The target is a PTS EIIB type-2 domain-containing protein.

Target sequence: MKQKLIVACGSGVATSQTIASKIASQFEDDGIDFVVEAVDYKSIQNELPSAGIYVYVAQPDEAVLAKADELGIKVFPGIPFLTGMGMAEVYQEIVTVINERG

Starting nanobody binder, numbered sequentially along the chain: EVQLVESGGRLVRTGGSLRLSCAASGFNINDFIYGWFRQAPGKEREVVAAIFPDDGGTWHADFVKGRFTISRDNAKNTVYLQMNSLKPEDTAVYYCAALELGPDRPYSVPMYWGQGTQVTVSS

Predicted complex (target, then binder):
Amino acid sequence: MKQKLIVACGSGVATSQTIASKIASQFEDDGIDFVVEAVDYKSIQNELPSAGIYVYVAQPDEAVLAKADELGIKVFPGIPFLTGMGMAEVYQEIVTVINERG
Amino acid sequence: EVQLVESGGRLVRTGGSLRLSCAASGFNINDFIYGWFRQAPGKEREVVAAIFPDDGGTWHADFVKGRFTISRDNAKNTVYLQMNSLKPEDTAVYYCAALELGPDRPYSVPMYWGQGTQVTVSS
């Protein structure tokens, strides 16, 4: 089991970095020691095995979702972190997953 | 001066189709995510769909999947929402928004909003 959250978007790295920075900042504020990394979606199949949590932005391919399910990787939407709408709920679900793995 | 102007909202019958447009001006196209949001009377504003820069990846909320499609025309600096199989529940003011992605620390993502366009779906 990997202690890494990856954020991936097909539109280059800036969106993923923004989301990753917001999550990492909140983890730091909450004292959560969990790696947050923005990755290029083109690399997603290679990055998934190293992750415990995947935050998507643009809708991922069904094959990617199937791979995440096969590997036991928990998947969450990233749009709430960009808009602020529903962010607290998604963040709390992520924290719950991290604590369950602990 | 950045501006977003929505158009195309009107009264339409259940099962009908409608295309909304959002003309953007004063924007550097590659620095923005565009989104469609909606707010029905007495409800909180909710995200409907988003389109991302570069390769144009998209995201659609589950309640519109298969019915609505976000797209854009970069030459016209315009974002669209194609709305099919409309239901009375889709009645709302629809807003276009642009989310600026900056090179600075991303603790706040600036959002720019249009004034909204009314969509009414009758039985």
């Amino acid at each position: 089991m990997k202690q890494k959250l990856i954020v991936a978007c097909g539109s280059g790295v800036a969106t993923s970095q923004t989301i990753a920075s917001k999550i990492a900042s909140q983890f730091e504020d909450d004292g959560i020691d969990f790696v947050v990394e923005a990755v290029d979606y083109k690399s997603i199949q290679n990055e998934l095995p190293s992750a415990g949590i995947y935050v998507y932005v643009a809708q991922p391919d069904e094959a990617v979702l199937a791979k995440a399910d096969e590997l036991g990787i928990k998947v969450f939407p990233g749009i709430p972190f960009l808009t602020g709408m529903g962010m607290a709920e998604v963040y709390q679900e992520i924290v719950t997953v991290i604590n369950e793995r602990g | 001066e950045v501006q977003l102007v929505e158009s195309g909202g009107r009264l339409v019958r259940t099962g009908g189709s409608l295309r909304l447009s959002c003309a953007a001006s004063g924007f550097n196209i590659n620095d923005f995510i565009y989104g469609w949001f909606r707010q029905a009377p007495g409800k909180e504003r909710e995200v409907v769909a988003a389109i991302f820069p570069d390769d144009g990846g998209t995201w659609h909320a589950d309640f519109v999947k298969g019915r609505f499609t976000i797209s854009r025309d970069n030459a016209k600096n315009t974002v669209y929402l194609q709305m099919n199989s409309l239901k009375p529940e889709d009645t709302a003011v629809y807003y276009c928004a642009a989310l600026e992605l900056g090179p600075d620390r991303p603790y706040s993502v600036p959002m720019y909003w249009g004034q909204g366009t009314q969509v009414t779906v009758s039985s």

All structures and binding changes described here are computed predictions, not measurements.

Step 1. What does G57W+R105Q, in the binder's CDR2 and CDR3, do to binding?

Result: The pair is expected to hurt, so the starting design remains the current lead. Binder G57 sits at the edge of target S11 and A58, and binder R105 grazes target S21. The variant cannot be placed reliably. Tryptophan may be too bulky for a glycine's spot, but the swaps are not tested separately.

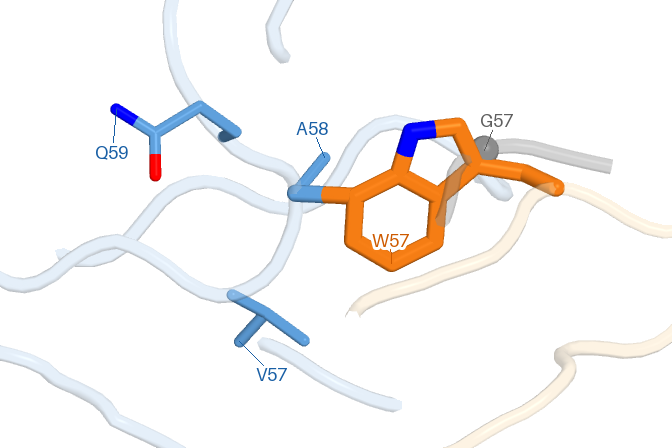
G57W beside target V57, A58 and Q59, with the old side chain gray, the new one orange and target residues blue. In every panel, a dashed line is a polar contact in that particular model; some don't hold up in repeat predictions, and the text doesn't count them.

Step 2. How does the binder fare with I33T+F52A, in CDR1 and CDR2?

Result: Binding is expected to suffer. Binder I33 rests against target L82, while binder F52 spreads across target C9, S11, T15, V57, A58 and I79. Both replacements remove nonpolar surface, which may be why no dependable complex emerges.

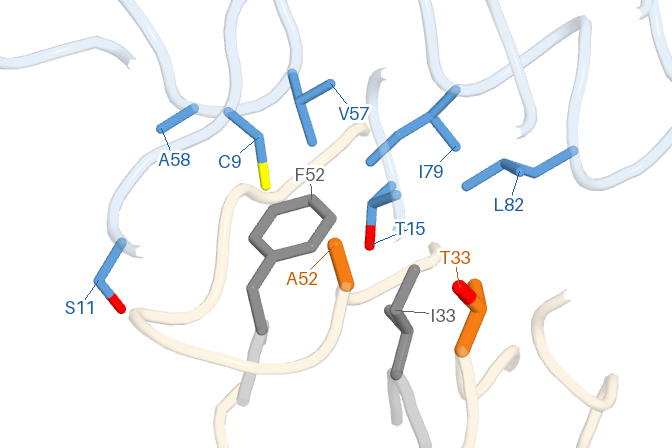
F52A and I33T with target residues including T15, V57, I79 and L82.

Step 3. What follows from T58N+V109L, in CDR2 and CDR3?

Result: Predicted binding is about the same, and neither swap is kept. Binder N58 preserves the hydrogen bond that T58 makes with target Q59, plausibly because it joins the two backbones. Binder L109, like valine, only skims target T18 and L82.

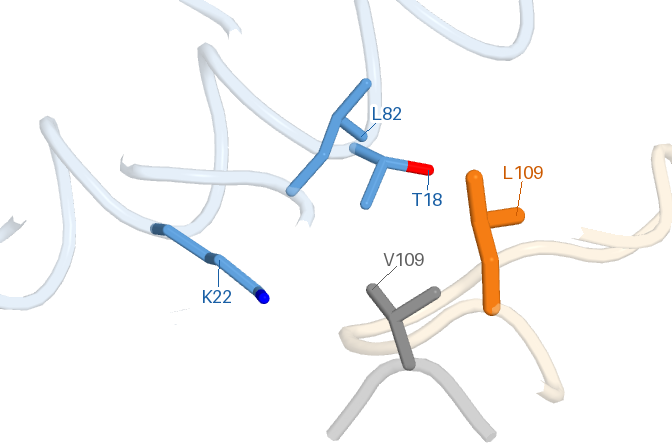
V109L near target T18, K22 and L82.

Step 4. What is the effect of I33A+L101Y, in CDR1 and CDR3?

Result: It is expected to hurt badly. In the current lead, I33 lies against target L82 and L101 against target T15, but the variant has no trustworthy pose. Alanine could leave a gap, or tyrosine could crowd the target helix.

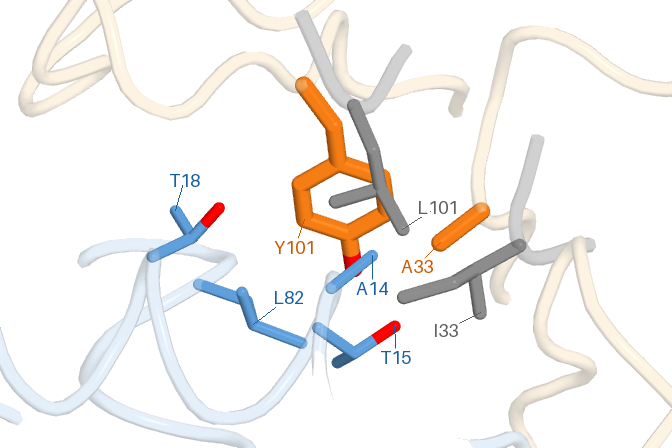
L101Y and I33A with target A14, T15, T18 and L82.

Step 5. How does N28T+E100I+P106Y, spanning CDR1 and CDR3, compare?

Result: It is expected to make little difference and is set aside. Binder positions 28 and 100 have no lasting contact before or after. Binder P106 meets target S21, whereas Y106 only brushes target K22. The binder also loses packing from F52 to target S11 and T15 and from L99 to target L82, so the contacts do not explain the even outcome.

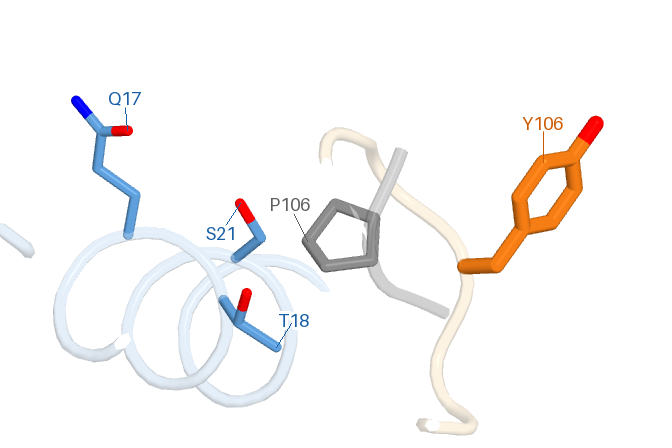
P106Y alongside target Q17, T18 and S21.

Step 6. What happens with D55G, in CDR2?

Result: The swap is expected to be neutral, and the current lead stands. Binder D55 lightly touches target G10 and S11, and glycine makes no steady contact. Binder F52 and D54 also let go of target S11, suggesting that this design depends little on packing against that loop.

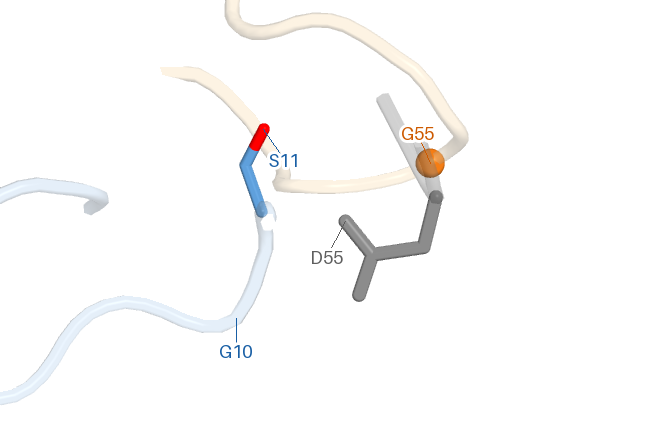
D55G next to target G10 and S11.

Step 7. What about G57A, further along CDR2?

Result: Predicted binding holds level, so glycine stays. Alanine retains the faint contact with target A58 but not with target S11. A methyl group evidently fits, which is compatible with size being the trouble in step 1 but does not prove it.

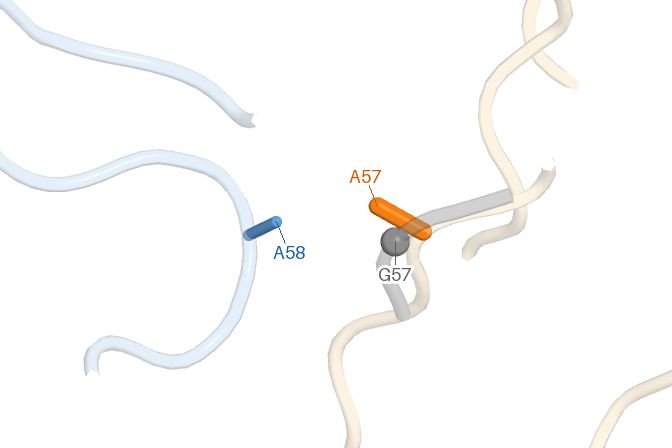
G57A beside target A58.

Step 8. How does F52M, in CDR2, affect binding?

Result: It is expected to help greatly, and the variant becomes the current lead. Of the broad patch that phenylalanine covers, methionine keeps only target V57, and binder D54 leaves target S11. However, binder A50 now reaches target I79, and binder W59 adds target P77. A flexible chain in place of a rigid ring may let these neighbours settle onto the nonpolar surface. Because the swap comes alone, the predicted gain belongs to it.

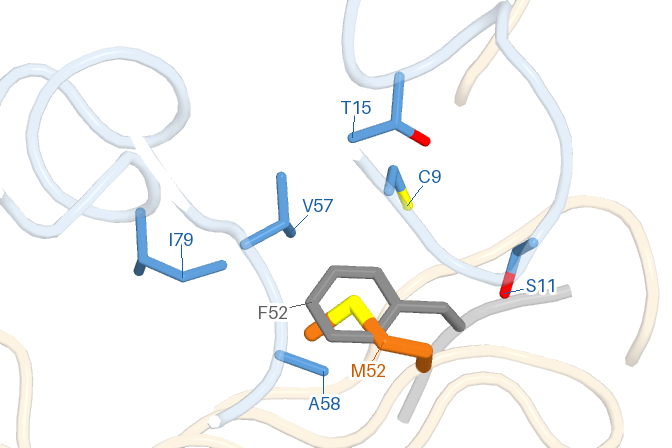
F52M among target C9, S11, T15, V57, A58 and I79.

Step 9. What does W59I+V109N, in CDR2 and CDR3, do to the current lead?

Result: It is expected to hurt severely. Binder W59 lies across target Y56, P77 and I79, while binder V109 is marginal to target T18, K22 and L82. The variant yields no reliable pose. Losing the broad indole ring is the likelier cause, although the polar asparagine may contribute.

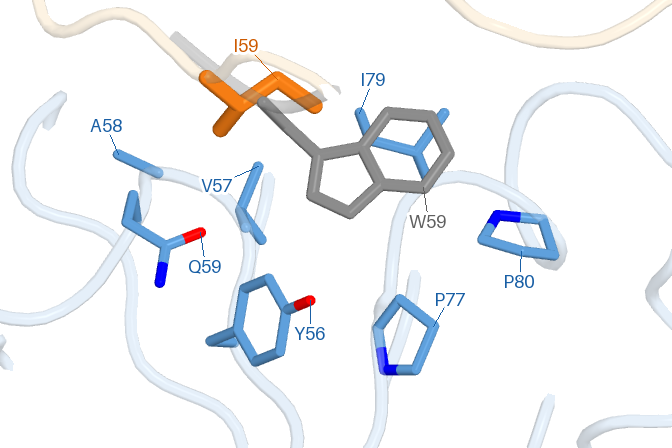
W59I with target residues including Y56, P77, I79 and P80.

Step 10. What comes of A50M+T58V+P106W, in CDR2 and CDR3?

Result: The combination is expected to hurt. Binder M50 still meets target I79, and binder V58 keeps the backbone bond to target Q59. Binder W106 reaches target S25, where proline only grazes target S21 and K22. Despite some new contacts elsewhere, binder W59 loses target Y56 and P77. The larger residue at 50 may displace it, but no swap is isolated.

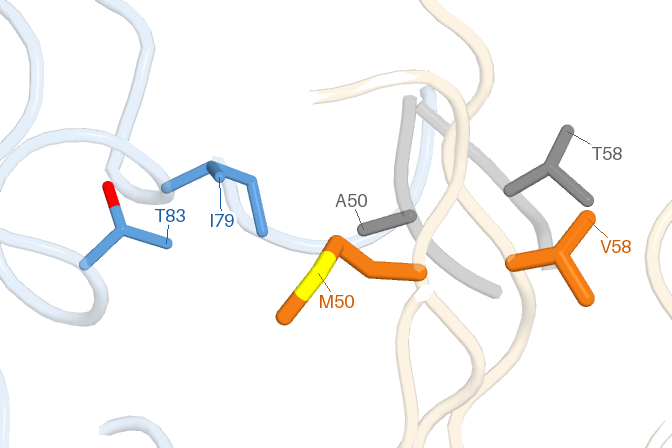
T58V and A50M with target I79 and T83.

Step 11. How does M52F+L99N+R105I, in CDR2 and CDR3, perform?

Result: A large loss of binding is expected. The pose shifts, with binder F52 touching target T15, I79 and L82 as well as V57. Binder N99 replaces leucine's packing on target L82 with a hydrogen bond to its backbone. Binder I105 trades a backbone bond to target T18 for packing on target T18 and K22 and backbone bonds to target S21 and K22.

Meanwhile, binder A50, T58 and W59 lose target I79, Q59 and Y56 respectively. The new contacts apparently cannot make up for unseating CDR2. Reversing step 8 probably contributes, though the other swaps may too.

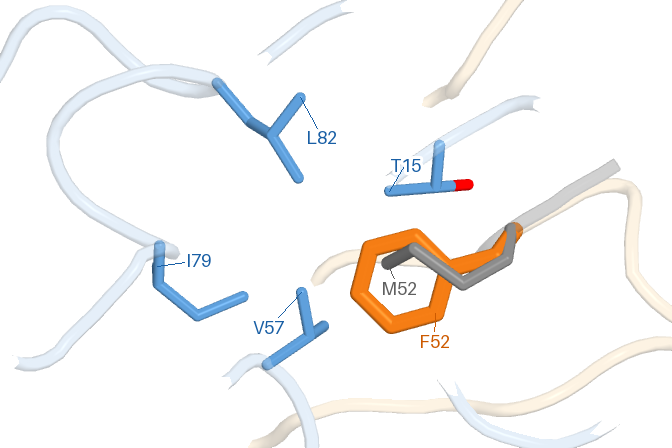
M52F with target T15, V57, I79 and L82, the old binder laid onto the new pose.

Step 12. What does P53S+R105F+P106N, in CDR2 and CDR3, bring?

Result: These swaps are expected to hurt. Binder P53 packs against target S11 and bonds to it through the backbone. Serine does neither, although binder D54 picks up both kinds of contact. Binder F105 leans on target Q17 but lacks R105's backbone bond to target T18, and position 106 stays peripheral. Removing two prolines may also loosen the loops.

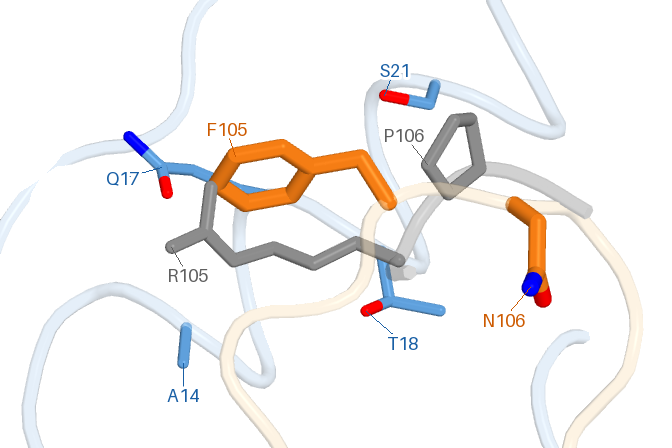
R105F and P106N near target A14, Q17, T18 and S21.

Step 13. What is the outcome of I33M, in CDR1?

Result: This single swap is expected to hurt a great deal. In the current lead, I33 only brushes target T15 and L82, whereas methionine presses on target I79 and L82. The added contacts do not explain the loss. Threonine and alanine also appear here in poorer variants, so isoleucine's particular size and shape may support the binding surface.

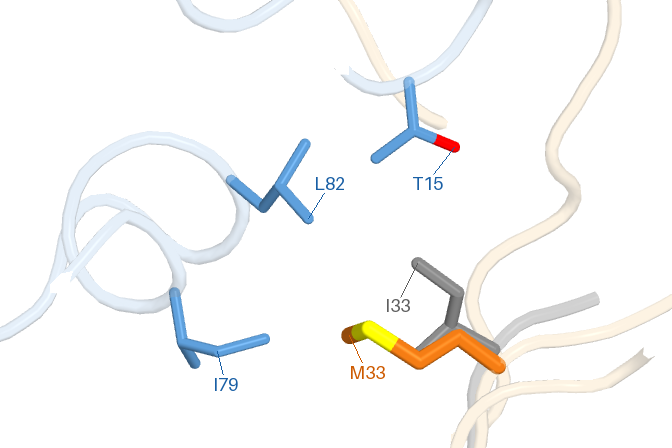
I33M with target T15, I79 and L82.

Step 14. How does P103K+Y107H, both in CDR3, turn out?

Result: No real change in binding is expected, and the pair is not kept. Binder position 103 makes no steady contact as proline or lysine. Binder Y107 has none in the current lead either, and histidine merely grazes target K22.

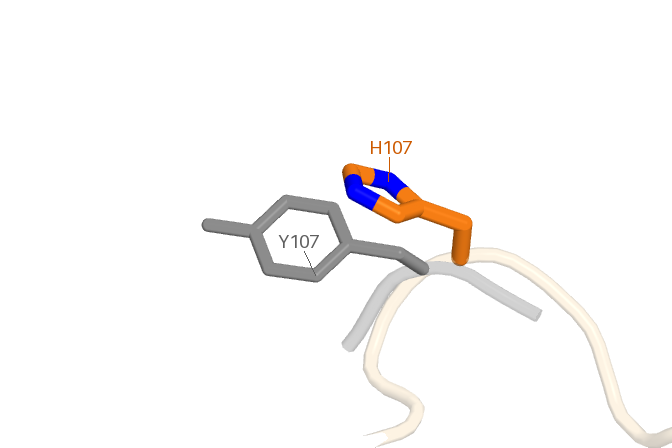
Y107H, with no target residue close enough to be drawn.

Step 15. How does Y107H+P110K, both in CDR3, turn out?

Result: The pair is expected to help, and both swaps join the current lead. Unlike tyrosine, binder H107 now rests on target T18, while position 110 has no steady contact either way. Binder L101 gains target A14, and binder L99 loses target L82. Since the same histidine brings no predicted gain in step 14, replacing P110 may reshape the loop, helping either on its own or by positioning H107.

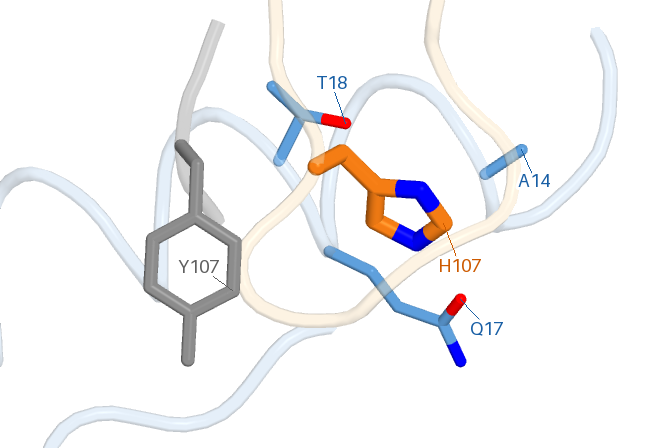
Y107H with target A14, Q17 and T18, the old binder laid onto the new pose.

Step 16. What happens with D55E+P103K+M111F, in CDR2 and CDR3?

Result: Together they are expected to help, and all three are carried forward. Binder F111 settles on target T83, where M111 in the preceding lead has no steady contact. Binder E55 gives up aspartate's hydrogen bond to target S11, and position 103 stays out of contact. Elsewhere, binder I33, L99 and H107 gain target T15, L82 and S21 respectively, while binder R105 loses a hydrogen bond to target Q17. The added aromatic packing is a plausible cause, but is not tested alone.

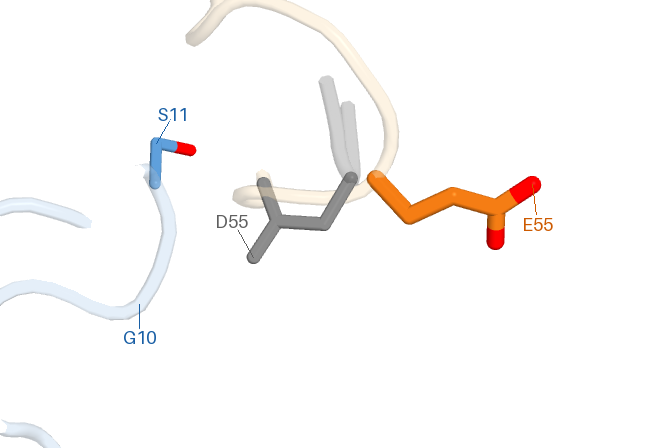
D55E next to target G10 and S11.

The best design of the series carries F52M+D55E+P103K+Y107H+P110K+M111F. Its interface is modelled with confidence, and it is predicted to bind far better than the start.

Final sequence: EVQLVESGGRLVRTGGSLRLSCAASGFNINDFIYGWFRQAPGKEREVVAAIMPDEGGTWHADFVKGRFTISRDNAKNTVYLQMNSLKPEDTAVYYCAALELGKDRPHSVKFYWGQGTQVTVSS

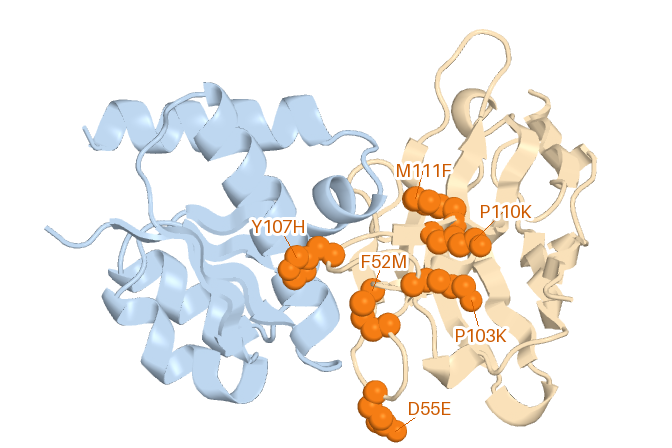
The whole final complex, with the target pale blue, the binder pale orange and side chains that differ from the start as orange spheres.

The predictions favor a binder that covers the target's largely nonpolar patch of Y56, V57, P77, I79, L82, T83 and M85. In the binder's CDR2, the clearest preference is flexible methionine over phenylalanine at 52. The best design pairs it with a small alanine at 50, proline at 53 against target S11, and a broad tryptophan at 59. Binder position 58 bonds to target Q59 through its backbone, whether it is threonine, asparagine or valine.

Binder framework residues F37, R45, V47 and W113 cover target I79, T83 and M85, with binder L99 and F111 adding nonpolar packing on target L82 and T83. Binder I33 and L101 meet target T15, and binder H107, in a loop that also carries K110, lies along target Q17, T18 and S21.

The predictions argue against methionine at binder position 33. Less directly, because those swaps come in groups, they also disfavor shrinking 33, 52 or 59, adding much bulk at 50, 57 or 101, and replacing R105. Above all, they favor keeping CDR2 seated against target Y56, Q59, P77 and I79 over collecting extra contacts elsewhere.